The binder covered a mostly helical face of a Tox-MPTase4 domain-containing protein from Chryseobacterium sp. FH2, where aliphatic and aromatic side chains lay among charged ones. The binder was a 93-residue minibinder that approached this face mainly through its first and fourth helices.

Target sequence: MFLRDDATELTIQHEMWHIDDFKKLGFTEYHNTPNWQLEELVWERVWKQKHRWTQEEILESYKYYLTECRKQGGIPKLVEELEKTIK

Starting binder: MSVEEEYERLILEFAEAIKGGSSKKTLRRLKKKVAKVAIKVFKKYGLDIRLVKRLVKRYSNASTASRFVAFPGLLLRLFSRARRAKEAAEASS

Here is the predicted structure of the unmutated complex.
């Protein structure tokens, strides 16, 4: 999905973290890594830096990560605190 | 230098220019270079180059530096999605 014209700072940072991983892994390894694993790496950074983001931004990022995992048969690392909020 | 290596180098150069606070003029120039090499990469991997052109057009009207910042990351994900779509189509005989 293309980035909207009103992209938030977290959305932009999300894409920059993918570039950091691309630098680390290189072209071939990055594009052969399952997408849910690449999204997990980014999610872990969001959660580690959760003080930077609103609760709404964190929840949106978390739900996106869960969706990508389940779409591709990945097993997400669940956060109990956030699971209670979603329910 | 392979087209993959040029693509990697230019994406990383663009990302560093963003982090370094480069001018809009510099970022526009780098975006054009990245787009050009991305088309070559998409062609090499048999992917639809119109996807790159649509992404470029979508961001041609960007008025803020934040939209330039997102372009290279979105391009990486575009390559991955296009490759997956091609693989799925080939598996469906």
């Amino acid at each position: 999905m293309f980035l909207r014209d009103d992209a938030t700072e977290l959305t932009i940072q999300h894409e920059m973290w993918h570039i950091d991983d691309f630098k680390k892994l290189g072209f071939t390894e990055y594009h052969n890594t399952p997408n849910w694993q690449l999204e997990e790496l980014v999610w872990e950074r969001v959660w580690k830096q959760k003080h930077r983001w609103t609760q709404e931004e964190i929840l949106e990022s978390y739900k996106y990560y869960l969706t990508e995992c389940r779409k591709q048969g990945g097993i997400p690392k669940l956060v109990e605190e956030l699971e209670k909020t979603i329910k | 230098m392979s087209v993959e290596e040029e693509y990697e180098r230019l994406i990383l150069e663009f990302a560093e220019a963003i982090k370094g606070g480069s001018s809009k003029k510099t970022l526009r120039r780098l975006k054009k270079k990245v787009a050009k090499v991305a088309i070559k990469v998409f062609k090499k991997y048999g992917l639809d180059i119109r996807l790159v052109k649509r992404l470029v057009k979508r961001y041609s009207n960007a008025s803020t530096a934040s939209r330039f910042v997102a372009f290279p990351g979105l391009l990486l994900r575009l390559f991955s999605r296009a490759r997956r779509a091609k693989e799925a189509a080939e598996a469906s005989s």

Every structure here was computed, and the binding outcomes were scored from those modelled interfaces, not measured. Each design made one binder substitution in the parent sequence, the best obtained up to that point, and was compared with it.

The first design was Tyr59→Phe, in helix 3, where the tyrosine lay against target Leu3. Predicted outcome: essentially no change in affinity. Phenylalanine kept that contact, suggesting that the hydroxyl was dispensable. The parent sequence stayed.

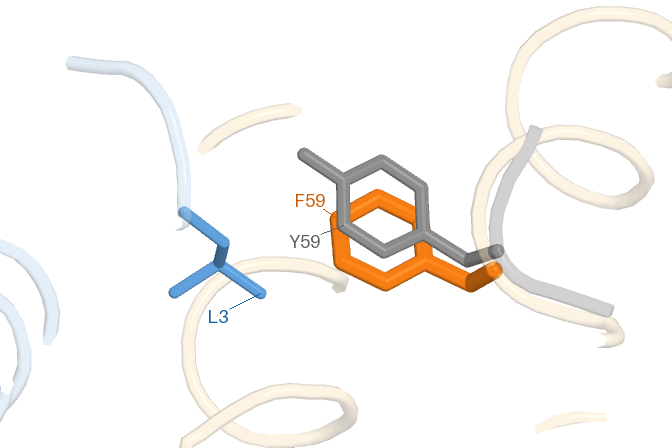
Tyr59→Phe near target Leu3, with the old binder overlaid on the new pose, the old side chain gray, the new one orange and target residues blue. Only one of the repeated predictions is pictured each time, with dashes for its possible hydrogen bonds; the text counts only contacts that most of the models share.

Arg54→Phe replaced a helix 3 residue with no consistent target contact. Following this substitution, the binder was predicted to bind about as strongly as before. The ring found no partner either, and was not kept.

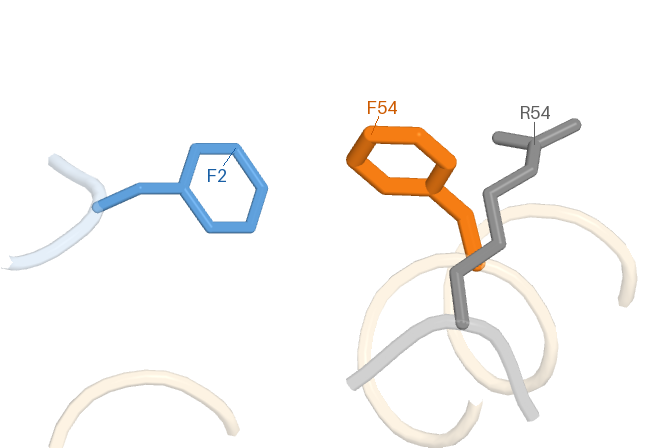
Arg54→Phe with target Phe2.

Leu12→Asp altered a helix 1 residue resting against target Lys23. With aspartate, the modelled binder held the target about as firmly. The carboxylate formed a salt bridge with Lys23, while binder Arg77 lost a hydrogen bond to target Tyr64. Exposed ion pairs often gain little over contact with water, which may explain the tie. Leucine remained.

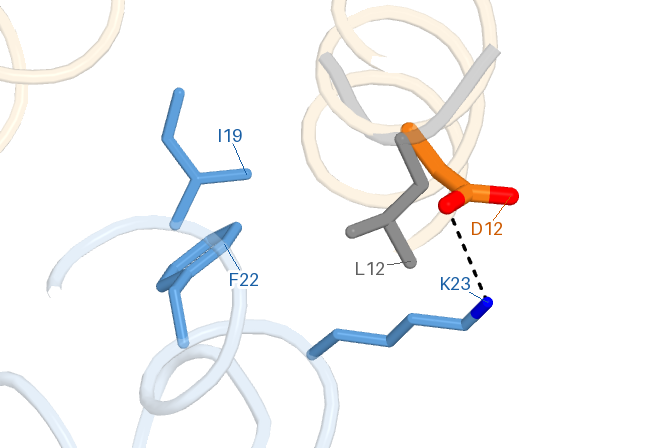
Leu12→Asp with target Ile19, Phe22 and Lys23.

Arg83→Tyr removed a helix 4 charge that only grazed target His31 and Asn32. The predicted outcome was a gain of affinity. Tyrosine made no lasting target contact, although binder Ile18 now met target Met16. The local contacts did not explain the gain. Tyr83 entered the parent sequence.

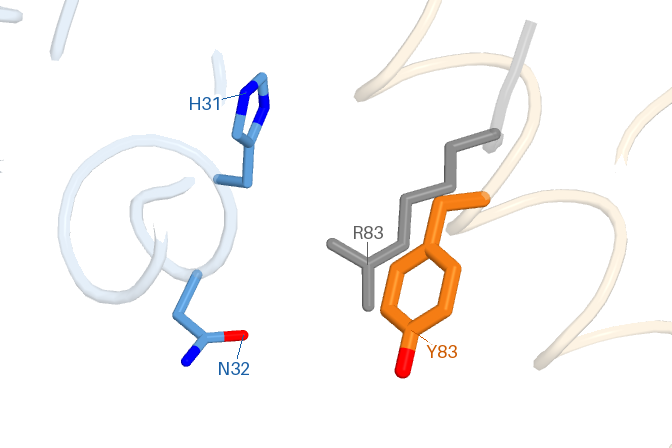
Arg83→Tyr with target His31 and Asn32.

Lys19→Glu reversed a helix 1 charge; the lysine lay against target Met16 and paired with target Asp20. Following the reversal, the binder was expected to bind more weakly. Glutamate still touched Met16, but the salt bridge was gone, as was the contact between binder Ile18 and Met16. Placing an acid near Asp20 probably introduced repulsion. Lysine was retained.

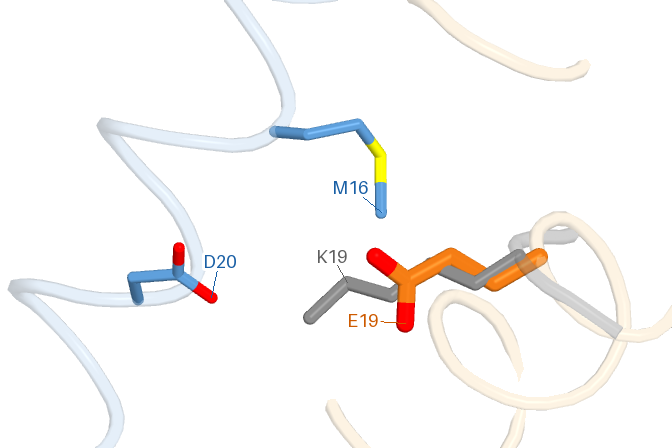
Lys19→Glu with target Met16 and Asp20.

Arg77→Met replaced the helix 4 salt-bridge partner of target Glu15. With methionine, the binder held the target about as firmly in the prediction. The new side chain nestled against target His18, Tyr30 and Leu38, while binder Arg67 and Arg81 paired with target Asp5 and Glu39, respectively. These contacts plausibly offset the lost bridge. The parent sequence kept arginine.

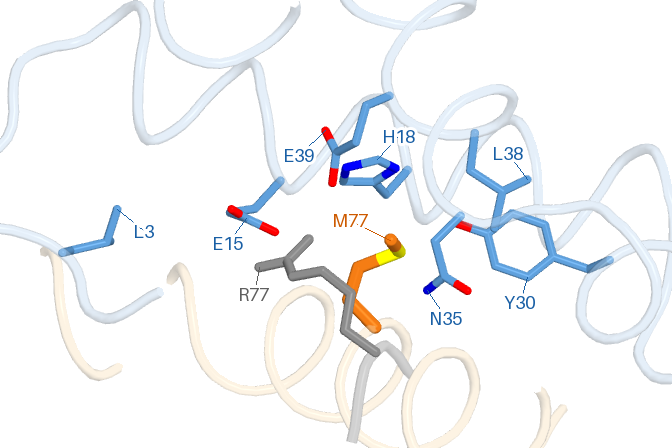
Arg77→Met with target Glu15, His18, Tyr30 and Leu38 among the residues drawn.

Leu74→Asp put a charge in helix 4, where the leucine touched target Leu3 in the parent sequence. Predicted outcome: increased affinity. Aspartate had no consistent target contact, but binder Ala70 now lay against target Glu15. The helix may have seated slightly differently, though the contacts left the cause uncertain. Asp74 was carried forward alongside Tyr83.

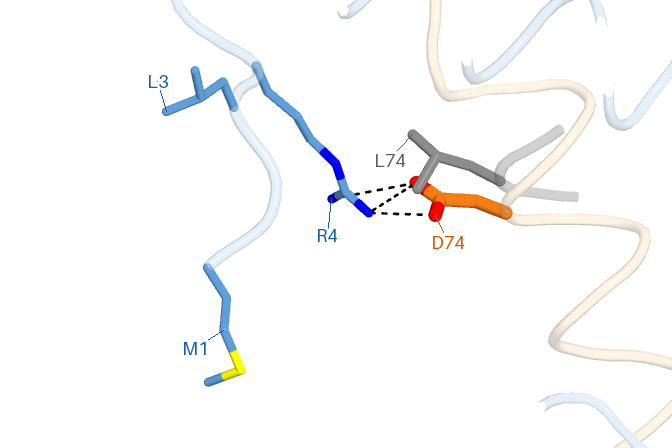
Leu74→Asp with target Met1, Leu3 and Arg4.

Arg84→Lys changed a helix 4 residue that brushed the target from His31 to Pro34. Afterwards, the binder was predicted to bind about as strongly. Lysine hydrogen-bonded to the backbone of target Thr33, a peripheral bond that apparently added little. It was not adopted.

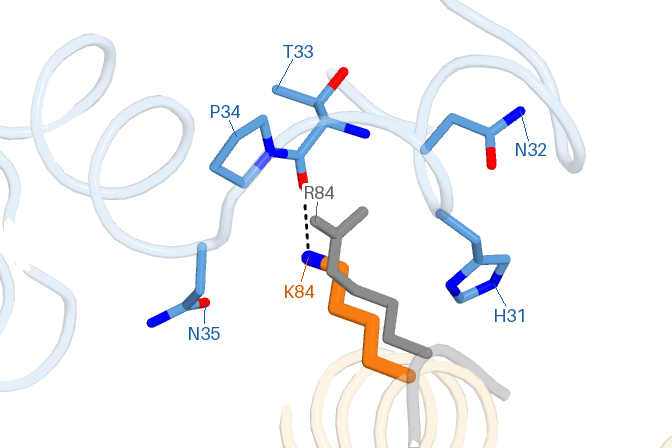
Arg84→Lys with target His31 through Asn35.

Leu12→Gln returned to the helix 1 leucine beside target Lys23. With glutamine, the computed hold on the target was much the same. The amide only skimmed target Ile19 and Lys23, while binder Glu8 reached target Phe27, as it had with Asp12. Position 12 seemed tolerant of polar side chains, and leucine stayed.

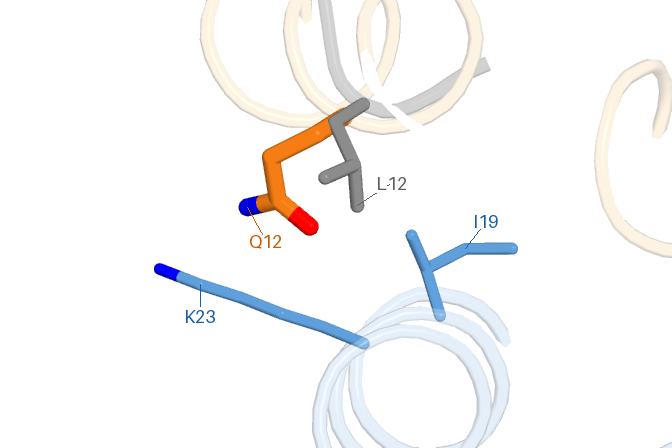
Leu12→Gln with target Ile19 and Lys23.

Arg67→Lys exchanged a helix 4 residue that lightly touched the target loop at Arg4 and Asp5. The predicted affinity was essentially unchanged. Lysine made only a glancing contact with Asp5, so neither side chain appeared to anchor the loop. The parent sequence stood.

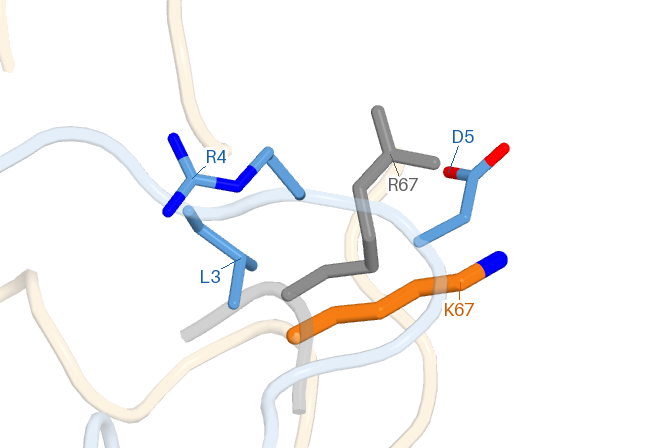
Arg67→Lys with target Leu3, Arg4 and Asp5.

Val69→Leu enlarged a helix 4 residue seated against target Ile12 and Glu15. Following this substitution, predicted binding was weaker. Leucine touched target Ile12 and Met16 instead. Despite new contacts from binder Glu8 and Arg84, binder Ala70 left target Glu15 and binder Ile11 left target Ile19. The longer side chain probably disturbed a close fit, and valine was kept.

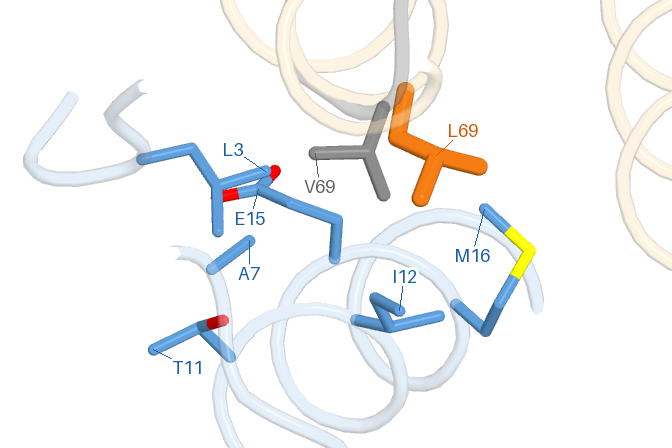
Val69→Leu with target Ile12, Glu15 and Met16 among the residues drawn.

Tyr7→Phe removed the hydroxyl from a helix 1 ring lying against target Phe22 and Phe27. With phenylalanine, the modelled binder held on about as firmly. Both contacts persisted, implying that the ring supplied the packing. Tyr7 remained.

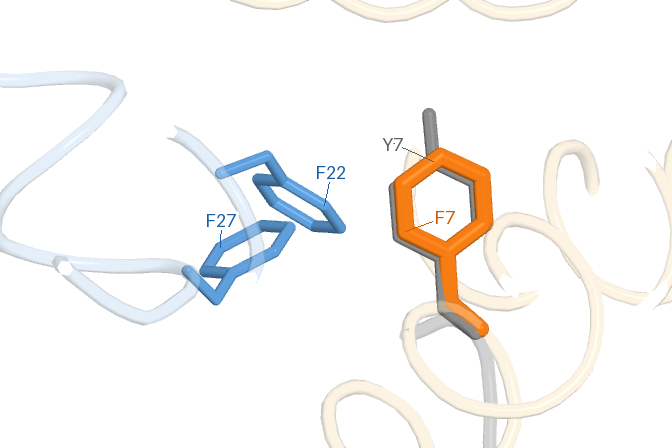
Tyr7→Phe with target Phe22 and Phe27.

Tyr83→Phe made the same exchange in helix 4, where the tyrosine had no regular target partner. Predicted outcome: no appreciable change in affinity. Phenylalanine also lacked a partner, so the earlier gain probably did not depend on the hydroxyl. Aromatic character or removal of the arginine could each have accounted for it. Tyr83 stayed.

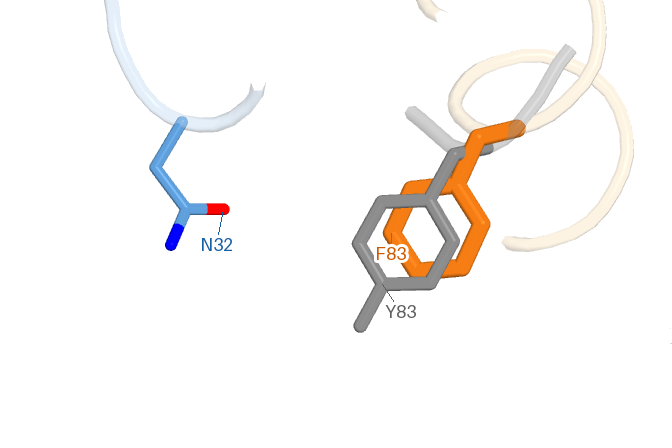
Tyr83→Phe with target Asn32.

Val69→Asp introduced an acid at the helix 4 valine touching target Ile12 and Glu15. The resulting binder was expected to bind more weakly. Aspartate retained only the Ile12 contact, and binder Ala70 again lost target Glu15. A carboxylate between a nonpolar side chain and another acid was probably unfavorable. Together with the leucine result, this suggested that the site needed both compactness and nonpolar character. The substitution was dropped.

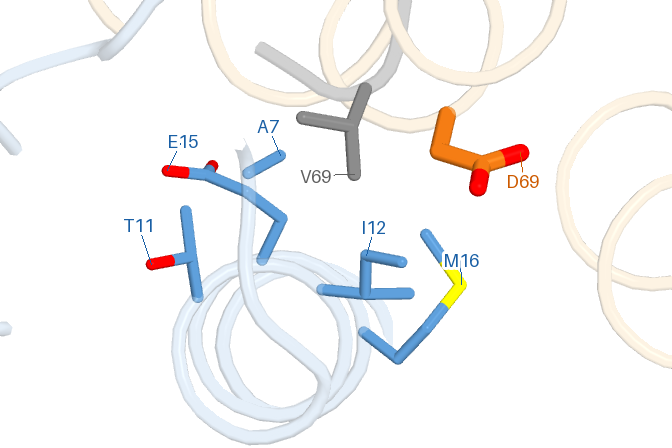
Val69→Asp with target Ala7, Thr11, Ile12, Glu15 and Met16.

Ser80→Asn replaced a helix 4 residue hydrogen-bonded to target His31. With asparagine, the binder was predicted to hold the target about as firmly. The amide lay against His31 and bonded to target Asn35 and the Thr33 backbone, while binder Arg77 gained a salt bridge with target Glu39. The richer network may only have repaid the cost of displacing water and losing the serine's bond. Serine was retained.

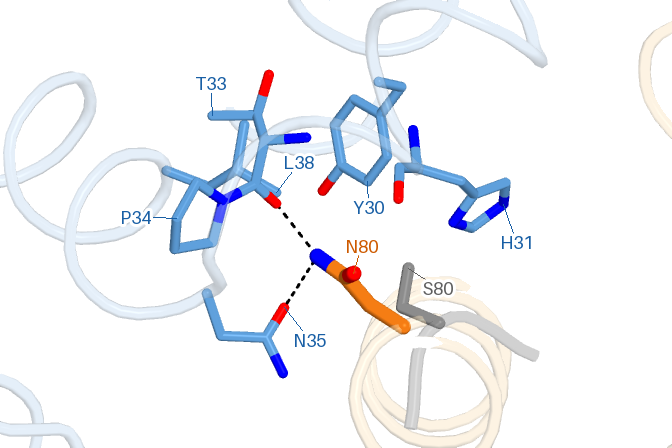
Ser80→Asn with target His31, Thr33 and Asn35 among the residues drawn.

Phe79→Ile removed a helix 4 ring that rested on target Phe27 and His31. The predicted outcome was a loss of affinity. Isoleucine touched the same two residues, and binder Tyr83 newly met target His31 and Asn32, so the contacts alone did not explain the loss. A branched side chain probably matched the two target rings less well than a flat aromatic face. Phe79 stayed.

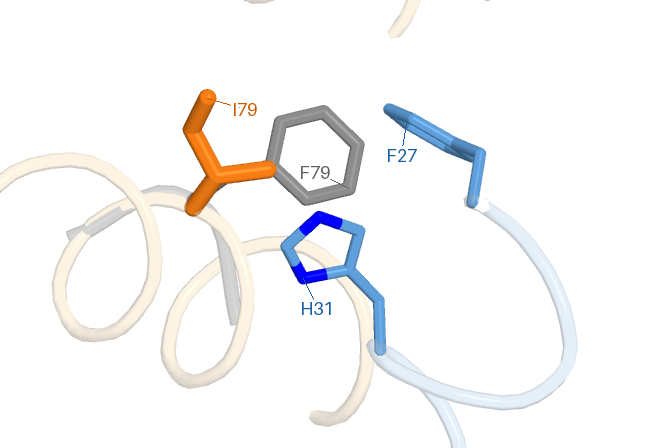
Phe79→Ile with target Phe27 and His31.

Leu76→Met changed a helix 4 residue set against target Phe22, Tyr30 and His31. Following this substitution, predicted binding was about as strong as before. Methionine kept Phe22 and Tyr30 and traded His31 for target Ile19, suggesting that either nonpolar chain could fill the site. The parent sequence was unchanged.

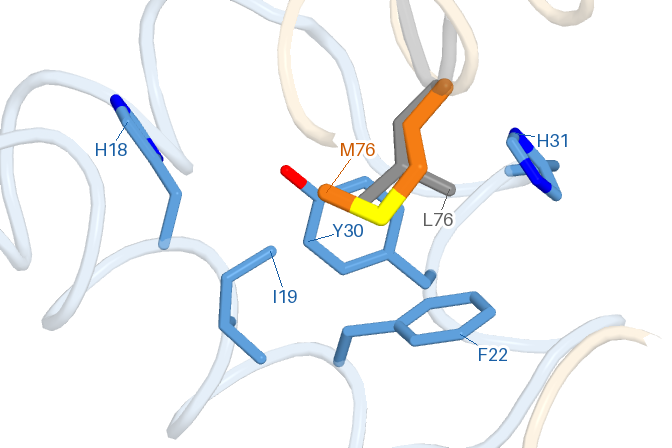
Leu76→Met with target His18, Ile19, Phe22, Tyr30 and His31.

Lys31→Arg altered a helix 2 residue that lay away from the target. With arginine, the modelled binder held the target about as firmly. It too made no contact, consistent with a position outside the interface, and it was not kept.

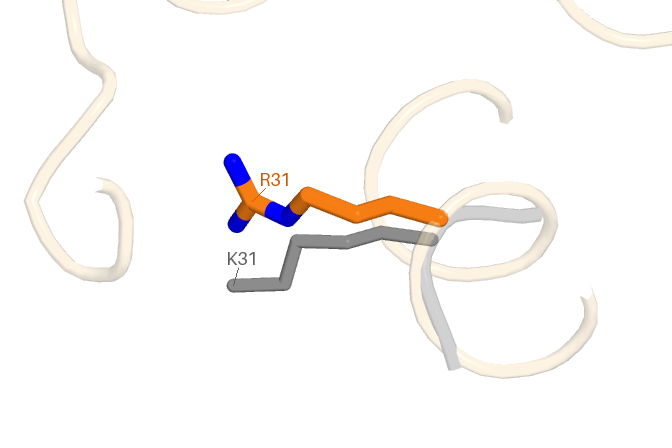
Lys31→Arg, with no target residue close enough to draw.

The best design overall therefore carried Arg83→Tyr and Leu74→Asp. It was predicted to bind far better than the starting binder, with a confidently modelled interface.

Final binder: MSVEEEYERLILEFAEAIKGGSSKKTLRRLKKKVAKVAIKVFKKYGLDIRLVKRLVKRYSNASTASRFVAFPGDLLRLFSRAYRAKEAAEASS

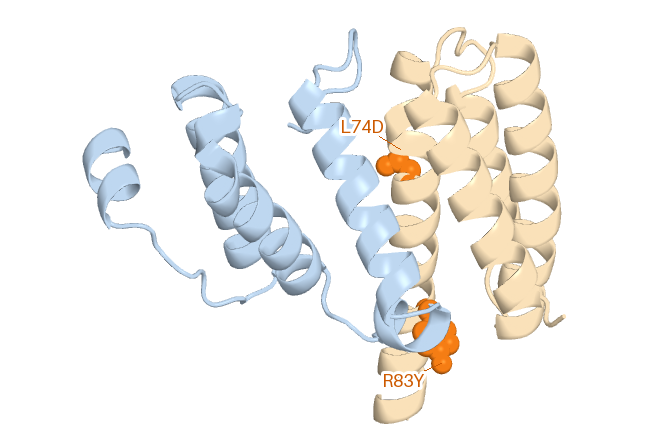
The final complex, with the target pale blue, the binder pale orange and the side chains that differ from the start as orange spheres.

The predictions favored nonpolar coverage of target Ile19, Phe22, Phe27, Tyr30 and His31, supplied chiefly by binder positions 7, 11, 72, 76 and 79. Position 7 accepted tyrosine or phenylalanine, and 76 accepted leucine or methionine, whereas 79 preferred phenylalanine to isoleucine. Binder position 69 did best with a compact valine against target Ile12, and position 19 with lysine near target Met16 and Asp20. Among the polar contacts, binder Arg77 paired with target Glu15 and binder Ser80 bonded to target His31, though methionine and asparagine, respectively, served about as well. At the margins, the predictions favored an aromatic residue over arginine at binder position 83 and aspartate over leucine at 74, neither through a steady direct contact. They disfavored acids at binder positions 19 and 69, extra bulk at 69 and loss of the ring at 79, and gave little reward for additional polar bonds at the rim.